Biochemist: What is the target, and where does the binder sit on it?

The target sequence is: MSDEIQPFVVYRIDGAQMECALWQFKDGQKALAFFLSGDAATSFKESANLGPEWKIFCPAREALLQMLKGCHEAGIGYAVLDPDLERAKRIFNIQDILSAVAE

The starting nanobody is: QVQLVESVGGLVQPGDSLRLSCAASGPTSSIFLTAWFRQVPGKEREFVSHIAFDGSTYYADSVEGRFTISRDSAKRTVYLQMNTLAPEDTAAYYCAAGTKWSFRLDELKAYDSWGQGTLVTVSS

The two are predicted to dock like this:
Amino acid sequence: MSDEIQPFVVYRIDGAQMECALWQFKDGQKALAFFLSGDAATSFKESANLGPEWKIFCPAREALLQMLKGCHEAGIGYAVLDPDLERAKRIFNIQDILSAVAE
Amino acid sequence: QVQLVESVGGLVQPGDSLRLSCAASGPTSSIFLTAWFRQVPGKEREFVSHIAFDGSTYYADSVEGRFTISRDSAKRTVYLQMNTLAPEDTAAYYCAAGTKWSFRLDELKAYDSWGQGTLVTVSS
């Protein structure tokens, strides 16, 4: 992630749980999906048939870093930028992102 | 750092109502969550209610239907309207704010800023 990108995520709040939409590799591993624009996030939400409880949010840099840390702690090792339902061309290793923004 | 100041609590009778407020200052645009917790002496703080950045609300089972959380964004203030108070509601009430993303919103670790607490006593 560069300092100039403020990506969007698709999320829902279900009671006391906040969830992010995940994208899944063929081997079953999951990745955080994020998007360069609200339109891209909306298109993904519609294509995946995510219901109206799922919303779109553009986290500030600190919030995004905490989301990435939380994903990593939960065993989600990758983030994918602008995936469609079948392919992700831009795949990021979350630990590498976190290491690169540490001072 | 976000700073939080609770309103003065009070001593009330069973069945009474009381409204607490929590005024936030500092970098309040970074707040994802504002919540109320309460603590009886000798016990751990327990979750009461939260309101998220998108307006979503959630309540502990023990207060649902009696308490209402709300937000006035122009005043940077979150309120807890407590109706039908009972002696078991006696506690120190703490306002808390989370500025970091968290997957469990009813846990203490989701919140990184805390008010000093305000005592609510419901006579027995």

Structural biologist: It is an SseB protein N-terminal domain-containing protein from Gemmataceae, possibly just one domain of it. The site spans strand residues such as Y11, M18 and F57, the loop at G15 and A16, and a helical face including A63 and Q66. Each chain is numbered sequentially, without an antibody scheme. Every structure and binding outcome here is a prediction, and nothing is measured.

Biochemist: The first round is D54K, in the binder's CDR2. What does the aspartate touch?

Structural biologist: It packs against and hydrogen-bonds to target Y11, and forms a salt bridge with target K55. The mutant ranks worse than the starting design, which remains the parent. No reliable pose emerges, but lysine probably replaces an attraction to K55 with repulsion.

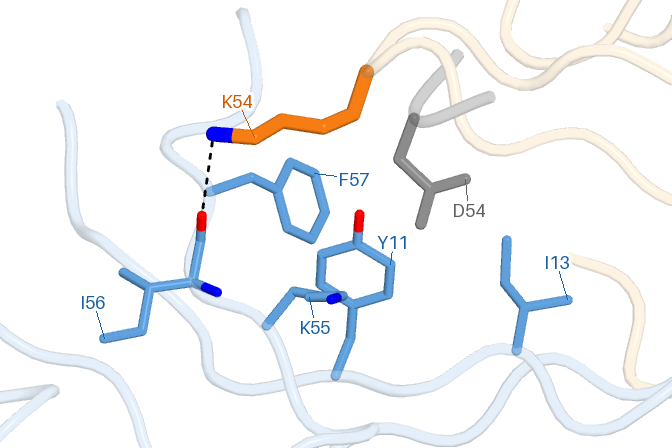
D54K near target Y11, K55 and F57, with the old side chain gray, the new one orange and target residues blue. Here and below, any dashes link polar atoms that lie close in one sampled model; only those that persist from model to model count as bonds in the text.

Biochemist: What about S102A, in CDR3?

Structural biologist: The serine only grazes target M18. The ranking is about the same, so the parent stays. Alanine grazes M18 too, suggesting that the hydroxyl contributes little.

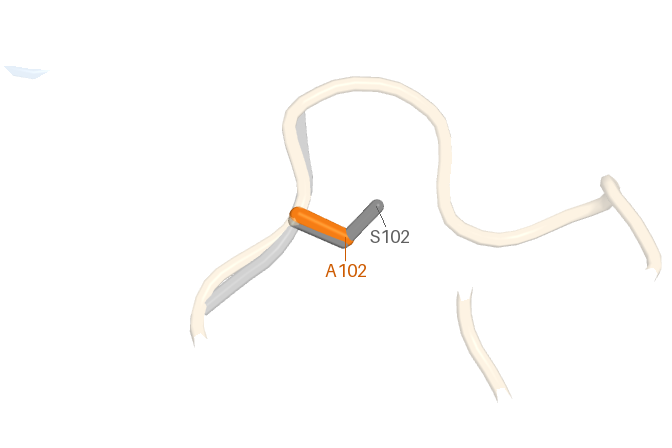
S102A, with no target residue close enough to draw.

Biochemist: And F32H, in CDR1?

Structural biologist: F32 rests on A63 in the target's helix. The modelled interaction gets weaker. The mutant's placement is uncertain, though polar histidine is plausibly a poorer partner for alanine's methyl group.

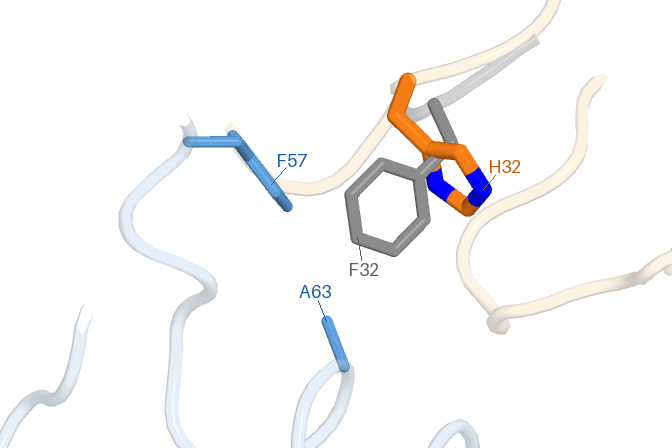
F32H laid onto the parent's pose, beside target F57 and A63.

Biochemist: How does H50L fare, in CDR2?

Structural biologist: H50 just brushes target G15 and A16. The mutant scores above the parent and replaces it. Leucine makes no consistent target contact, so the contacts don't explain the gain. It may pack better within the nanobody.

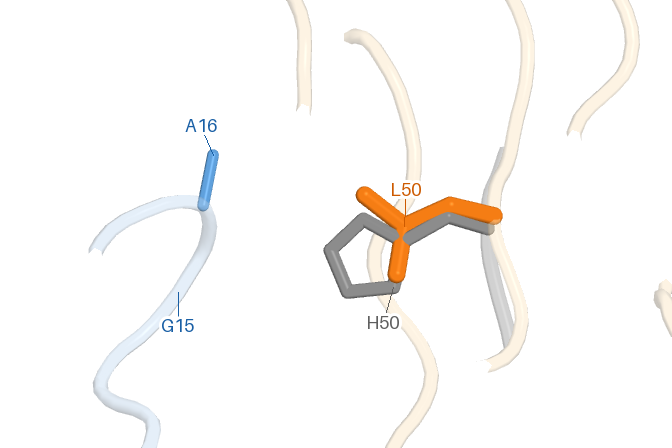
H50L beside target G15 and A16.

Biochemist: With L50 carried forward, what does F53Y do?

Structural biologist: F53, in CDR2, lies against the target's aromatic Y11 and F57. The mutant is predicted to bind far worse and has no dependable pose. Tyrosine adds only a hydroxyl, which may be crowded here or buried without a hydrogen-bond partner.

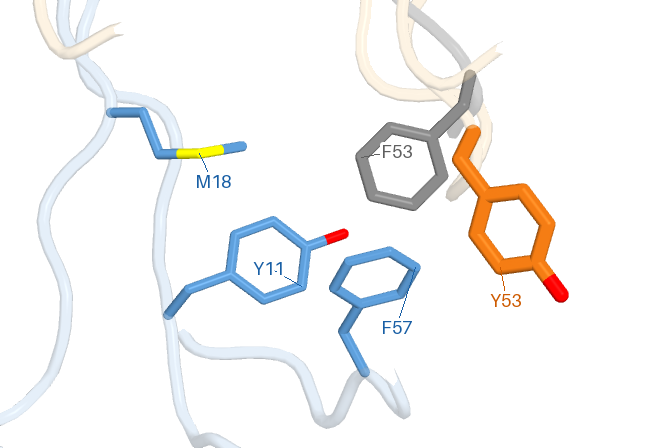
F53Y with target Y11, M18 and F57.

Biochemist: Next is D54F, replacing the aspartate that engages target Y11 and K55.

Structural biologist: It comes out far behind in the prediction. The complex is too uncertain to read contacts from, but phenylalanine can supply neither the side-chain hydrogen bond nor the salt bridge. Together with D54K, that suggests aspartate's polar pairing matters.

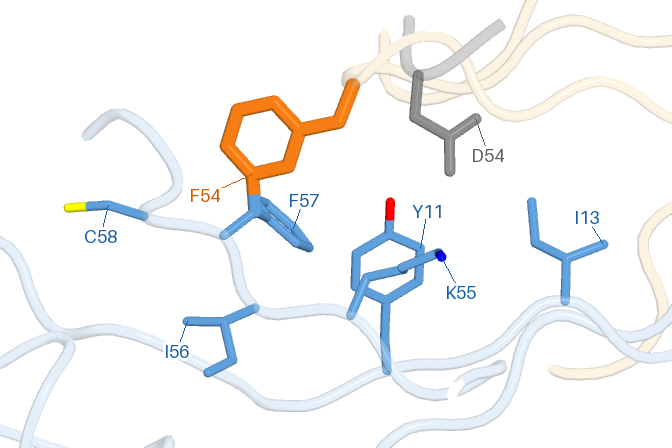
D54F near target Y11, I13, K55 and F57.

Biochemist: What happens with Y58E, also in CDR2?

Structural biologist: Y58 covers the target loop at G15 and A16. The mutant ranks worse. Glutamate keeps both contacts and adds a hydrogen bond to the G15 backbone, while binder L105 gains target I13 and binder W101 loses target Y11. The new bond apparently cannot make up for losing a broad ring against the loop.

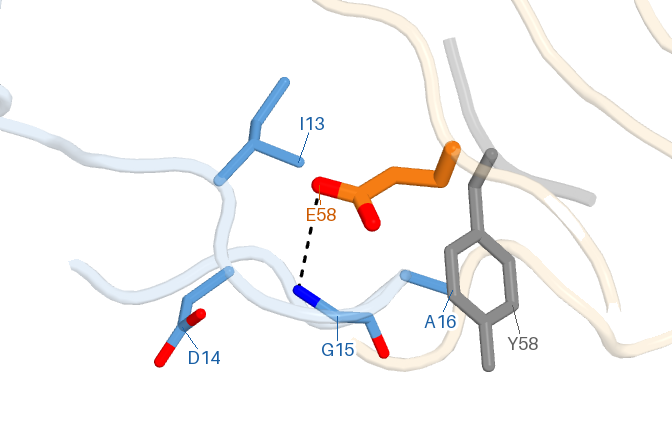
Y58E beside target I13, D14, G15 and A16.

Biochemist: And L50V, where the leucine has no lasting contact with the target?

Structural biologist: The modelled interaction gets stronger, making this the new parent. Valine has no steady contact either. Elsewhere, binder L33 gains target M18 and binder W101 gains target E19, while binder R104 leaves target Q17. The effect seems indirect, perhaps because a smaller side chain lets neighboring loops settle differently.

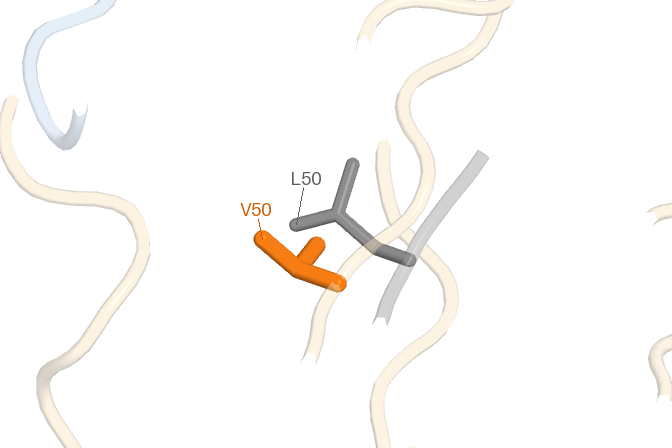
L50V, with no target residue near enough to show.

Biochemist: On the V50 parent, F53S replaces the ring that meets target Y11 and F57. What follows?

Structural biologist: It scores far below the parent and cannot be placed with confidence. Serine is probably too small and polar to cover that aromatic patch.

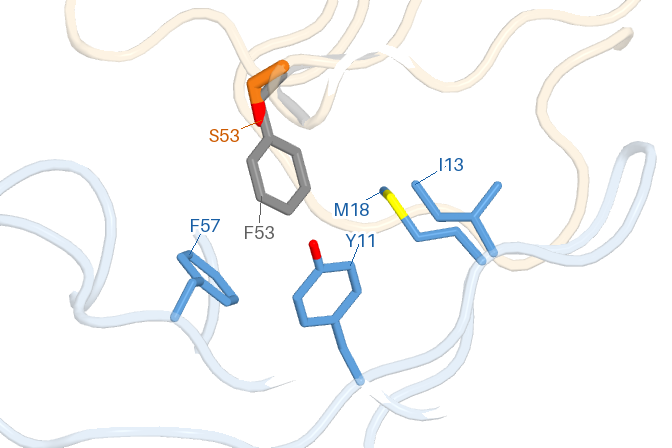
F53S laid onto the parent's pose, with target Y11, I13, M18 and F57.

Biochemist: What about F53W, facing that same aromatic pair?

Structural biologist: This ranks far worse too, again without a trustworthy pose. With tyrosine, serine and tryptophan all far behind, the site seems to favor phenylalanine's particular size and nonpolar ring.

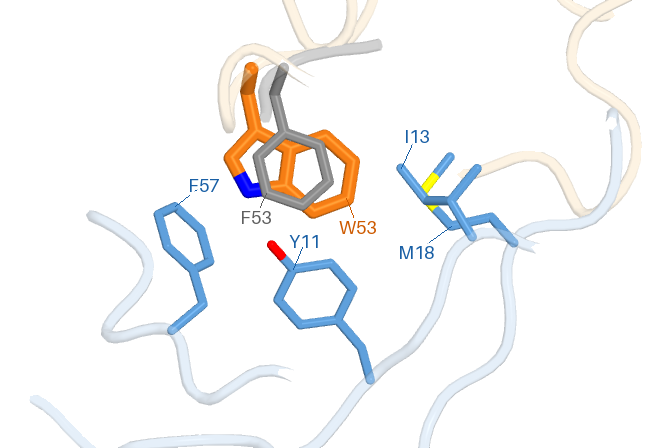
F53W with target Y11, I13, M18 and F57.

Biochemist: What does K100G do in CDR3?

Structural biologist: In this parent, K100 forms a salt bridge with target E73. The mutant is predicted to bind worse. Glycine only skims target Q66, and although binder F103 gains target G70, the L33 and W101 contacts that came with V50 disappear. Losing the charge pair is a likely cause, and glycine may also loosen the loop.

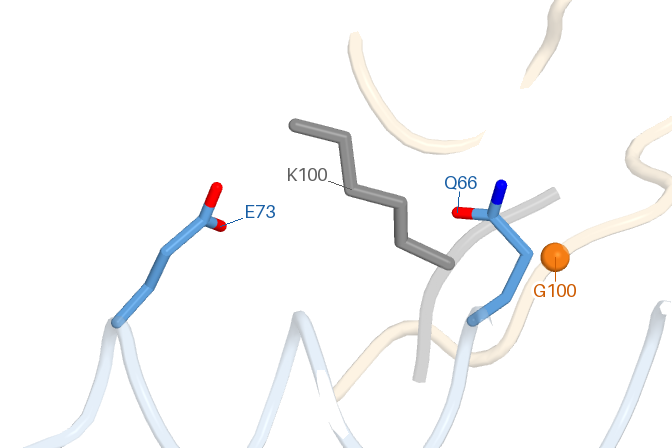
K100G near target Q66 and E73.

Biochemist: S102Y puts a large ring where serine hardly reaches target M18. How does it rank?

Structural biologist: About level with the parent, which is kept. Tyrosine makes the same marginal contact, so this side chain probably points largely away from the interface.

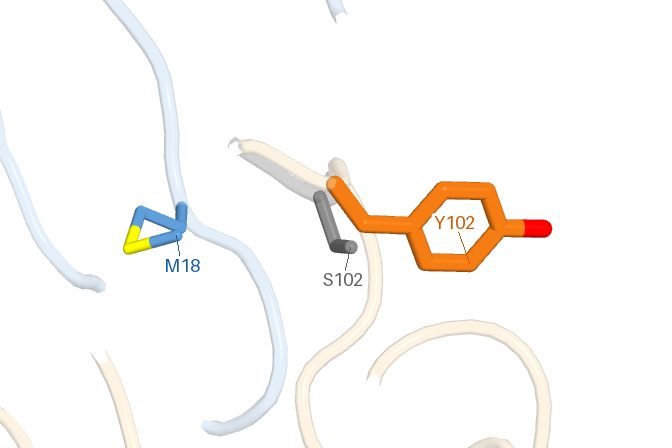
S102Y beside target M18.

Biochemist: And Y58F, changing the tyrosine over target G15 and A16?

Structural biologist: The prediction is essentially unchanged, and Y58 stays. Phenylalanine covers the same residues, which suggests that the ring does the work and the hydroxyl is dispensable.

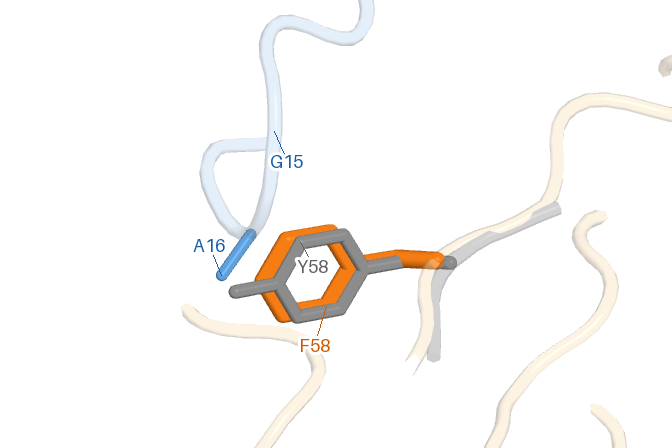
Y58F with target G15 and A16.

Biochemist: How about L105F, in CDR3?

Structural biologist: L105 nestles against target A16 and M18, with a backbone hydrogen bond to A16. The mutant comes out behind in the prediction. Phenylalanine keeps those contacts and adds target I13, while binder F53 and R104 gain target M18 and Q17, respectively. However, the K100 salt bridge goes, as do binder L33's contact with M18 and W101's with E19. The extra bulk may shift the binder at the expense of more useful interactions.

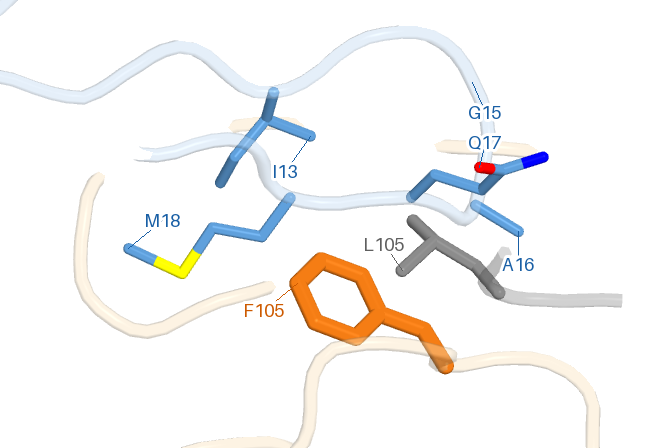
L105F among target I13, A16, Q17 and M18.

Biochemist: What does F103I change, in the same loop?

Structural biologist: F103 touches target A74, and its backbone hydrogen-bonds to that of target M18. The mutant scores about even with the parent and is not carried forward. Isoleucine keeps the backbone bond, but the A74 contact and the K100 salt bridge drop out. The contacts don't explain why that costs so little.

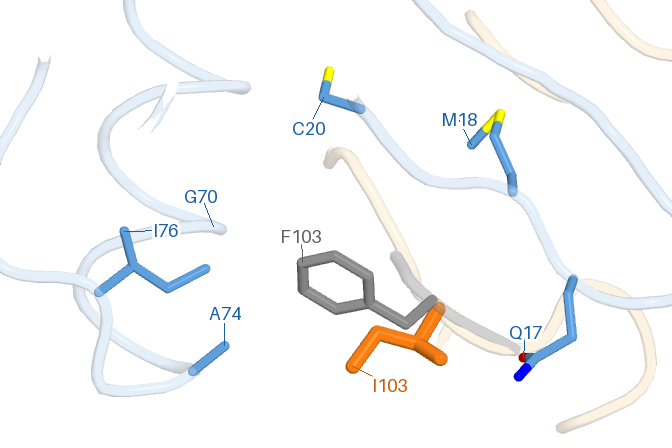
F103I near target M18, C20, A74 and I76.

Biochemist: And L33Q, in CDR1?

Structural biologist: L33 leans on target M18. The mutant ranks far better and becomes the parent. Glutamine itself scarcely touches M18, but binder F53 now reaches that residue, binder W101 gains a backbone-to-backbone hydrogen bond with target Q66, and binder F103 meets target C20. Replacing leucine may let the other loops seat more closely.

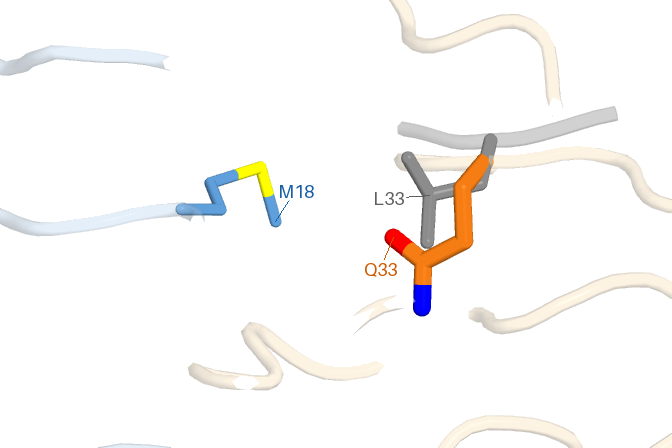
L33Q beside target M18.

Biochemist: With Q33 in place, how does S102A fare? The serine still only brushes target M18.

Structural biologist: It roughly ties with the parent, so serine stays. Alanine makes the same glancing contact. Binder W101 loses its backbone bond to target Q66, which suggests that this bond alone does not account for the gain from L33Q.

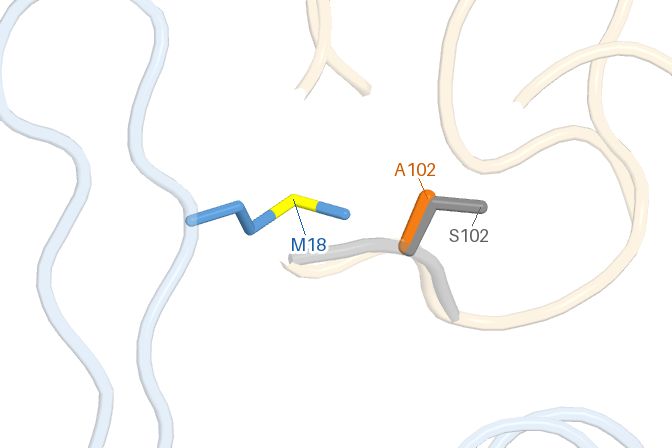
S102A beside target M18.

Biochemist: What about Y58K, replacing the ring on target G15 and A16?

Structural biologist: Predicted binding is worse. Lysine still reaches both residues, but binder F32 loses target M67. Since either charge falls behind while phenylalanine holds level, a flat ring probably suits the exposed backbone of this glycine-alanine loop better than a flexible, charged chain.

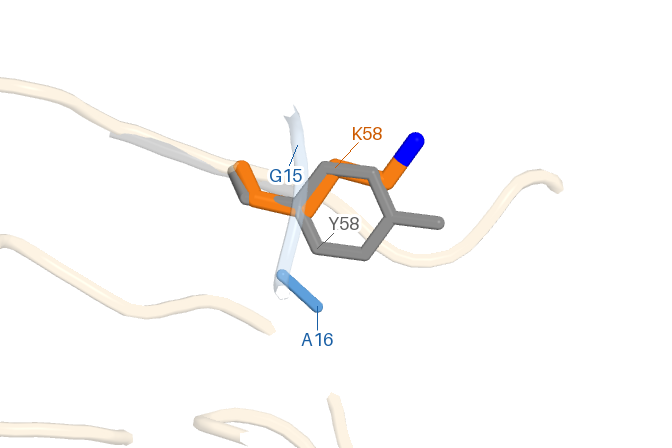
Y58K with target G15 and A16.

Biochemist: And F103A?

Structural biologist: In this parent, F103 sits among target C20, C71, A74 and I76 and retains its backbone bond to M18. The modelled interaction weakens. Alanine keeps the bond but none of that packing, and target Q66 loses both its contact with binder F32 and its bond to W101. Given that isoleucine holds level on an earlier parent, the position seems to need hydrophobic bulk, though not necessarily a ring.

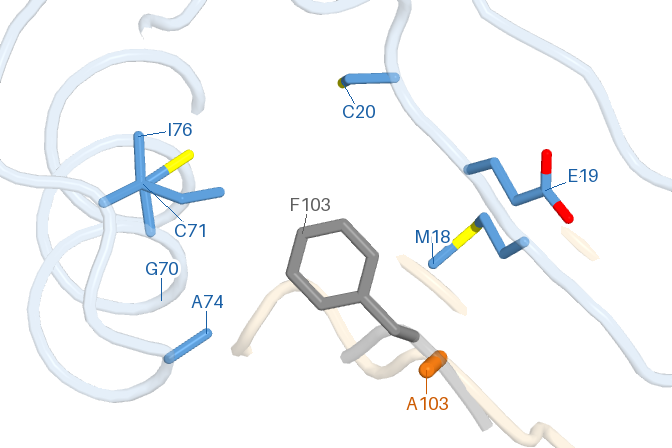
F103A among target M18, C20, C71, A74 and I76.

Biochemist: Which design is best overall?

Structural biologist: The one carrying L33Q/H50V, with valine reached by way of leucine. It ranks far better than the start, and its interface is predicted with moderate confidence.

Its sequence is: QVQLVESVGGLVQPGDSLRLSCAASGPTSSIFQTAWFRQVPGKEREFVSVIAFDGSTYYADSVEGRFTISRDSAKRTVYLQMNTLAPEDTAAYYCAAGTKWSFRLDELKAYDSWGQGTLVTVSS

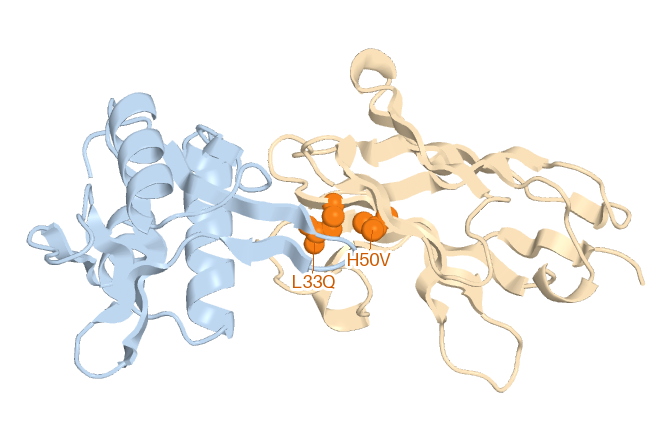
The whole final complex, with the target pale blue, the binder pale orange and the L33Q/H50V side chains as orange spheres.

Biochemist: So what does this target want from a binder?

Structural biologist: In CDR2, the predictions favor phenylalanine at 53 against target Y11, M18 and F57, aspartate at 54 for target Y11 and K55, and an aromatic ring at 58 over target G15 and A16. In CDR1, they prefer phenylalanine to histidine at 32, against the helix.

In CDR3, they favor lysine at 100 near target E73, a sizable hydrophobic residue at 103 and leucine at 105, with the backbones of those two bonding to target M18 and A16. Binder W101 bridges the strands and helix and looks central, though no mutation tests it. Position 102 tolerates both small and large side chains.

The predicted gains come from glutamine at 33 and valine at 50, which hardly touch the target and may help their neighbors fit. The changes to avoid, by these predictions, are resizing F53 or making it polar, giving up D54 or K100, putting a charge at 58, trimming 103 to alanine and enlarging 105 to phenylalanine.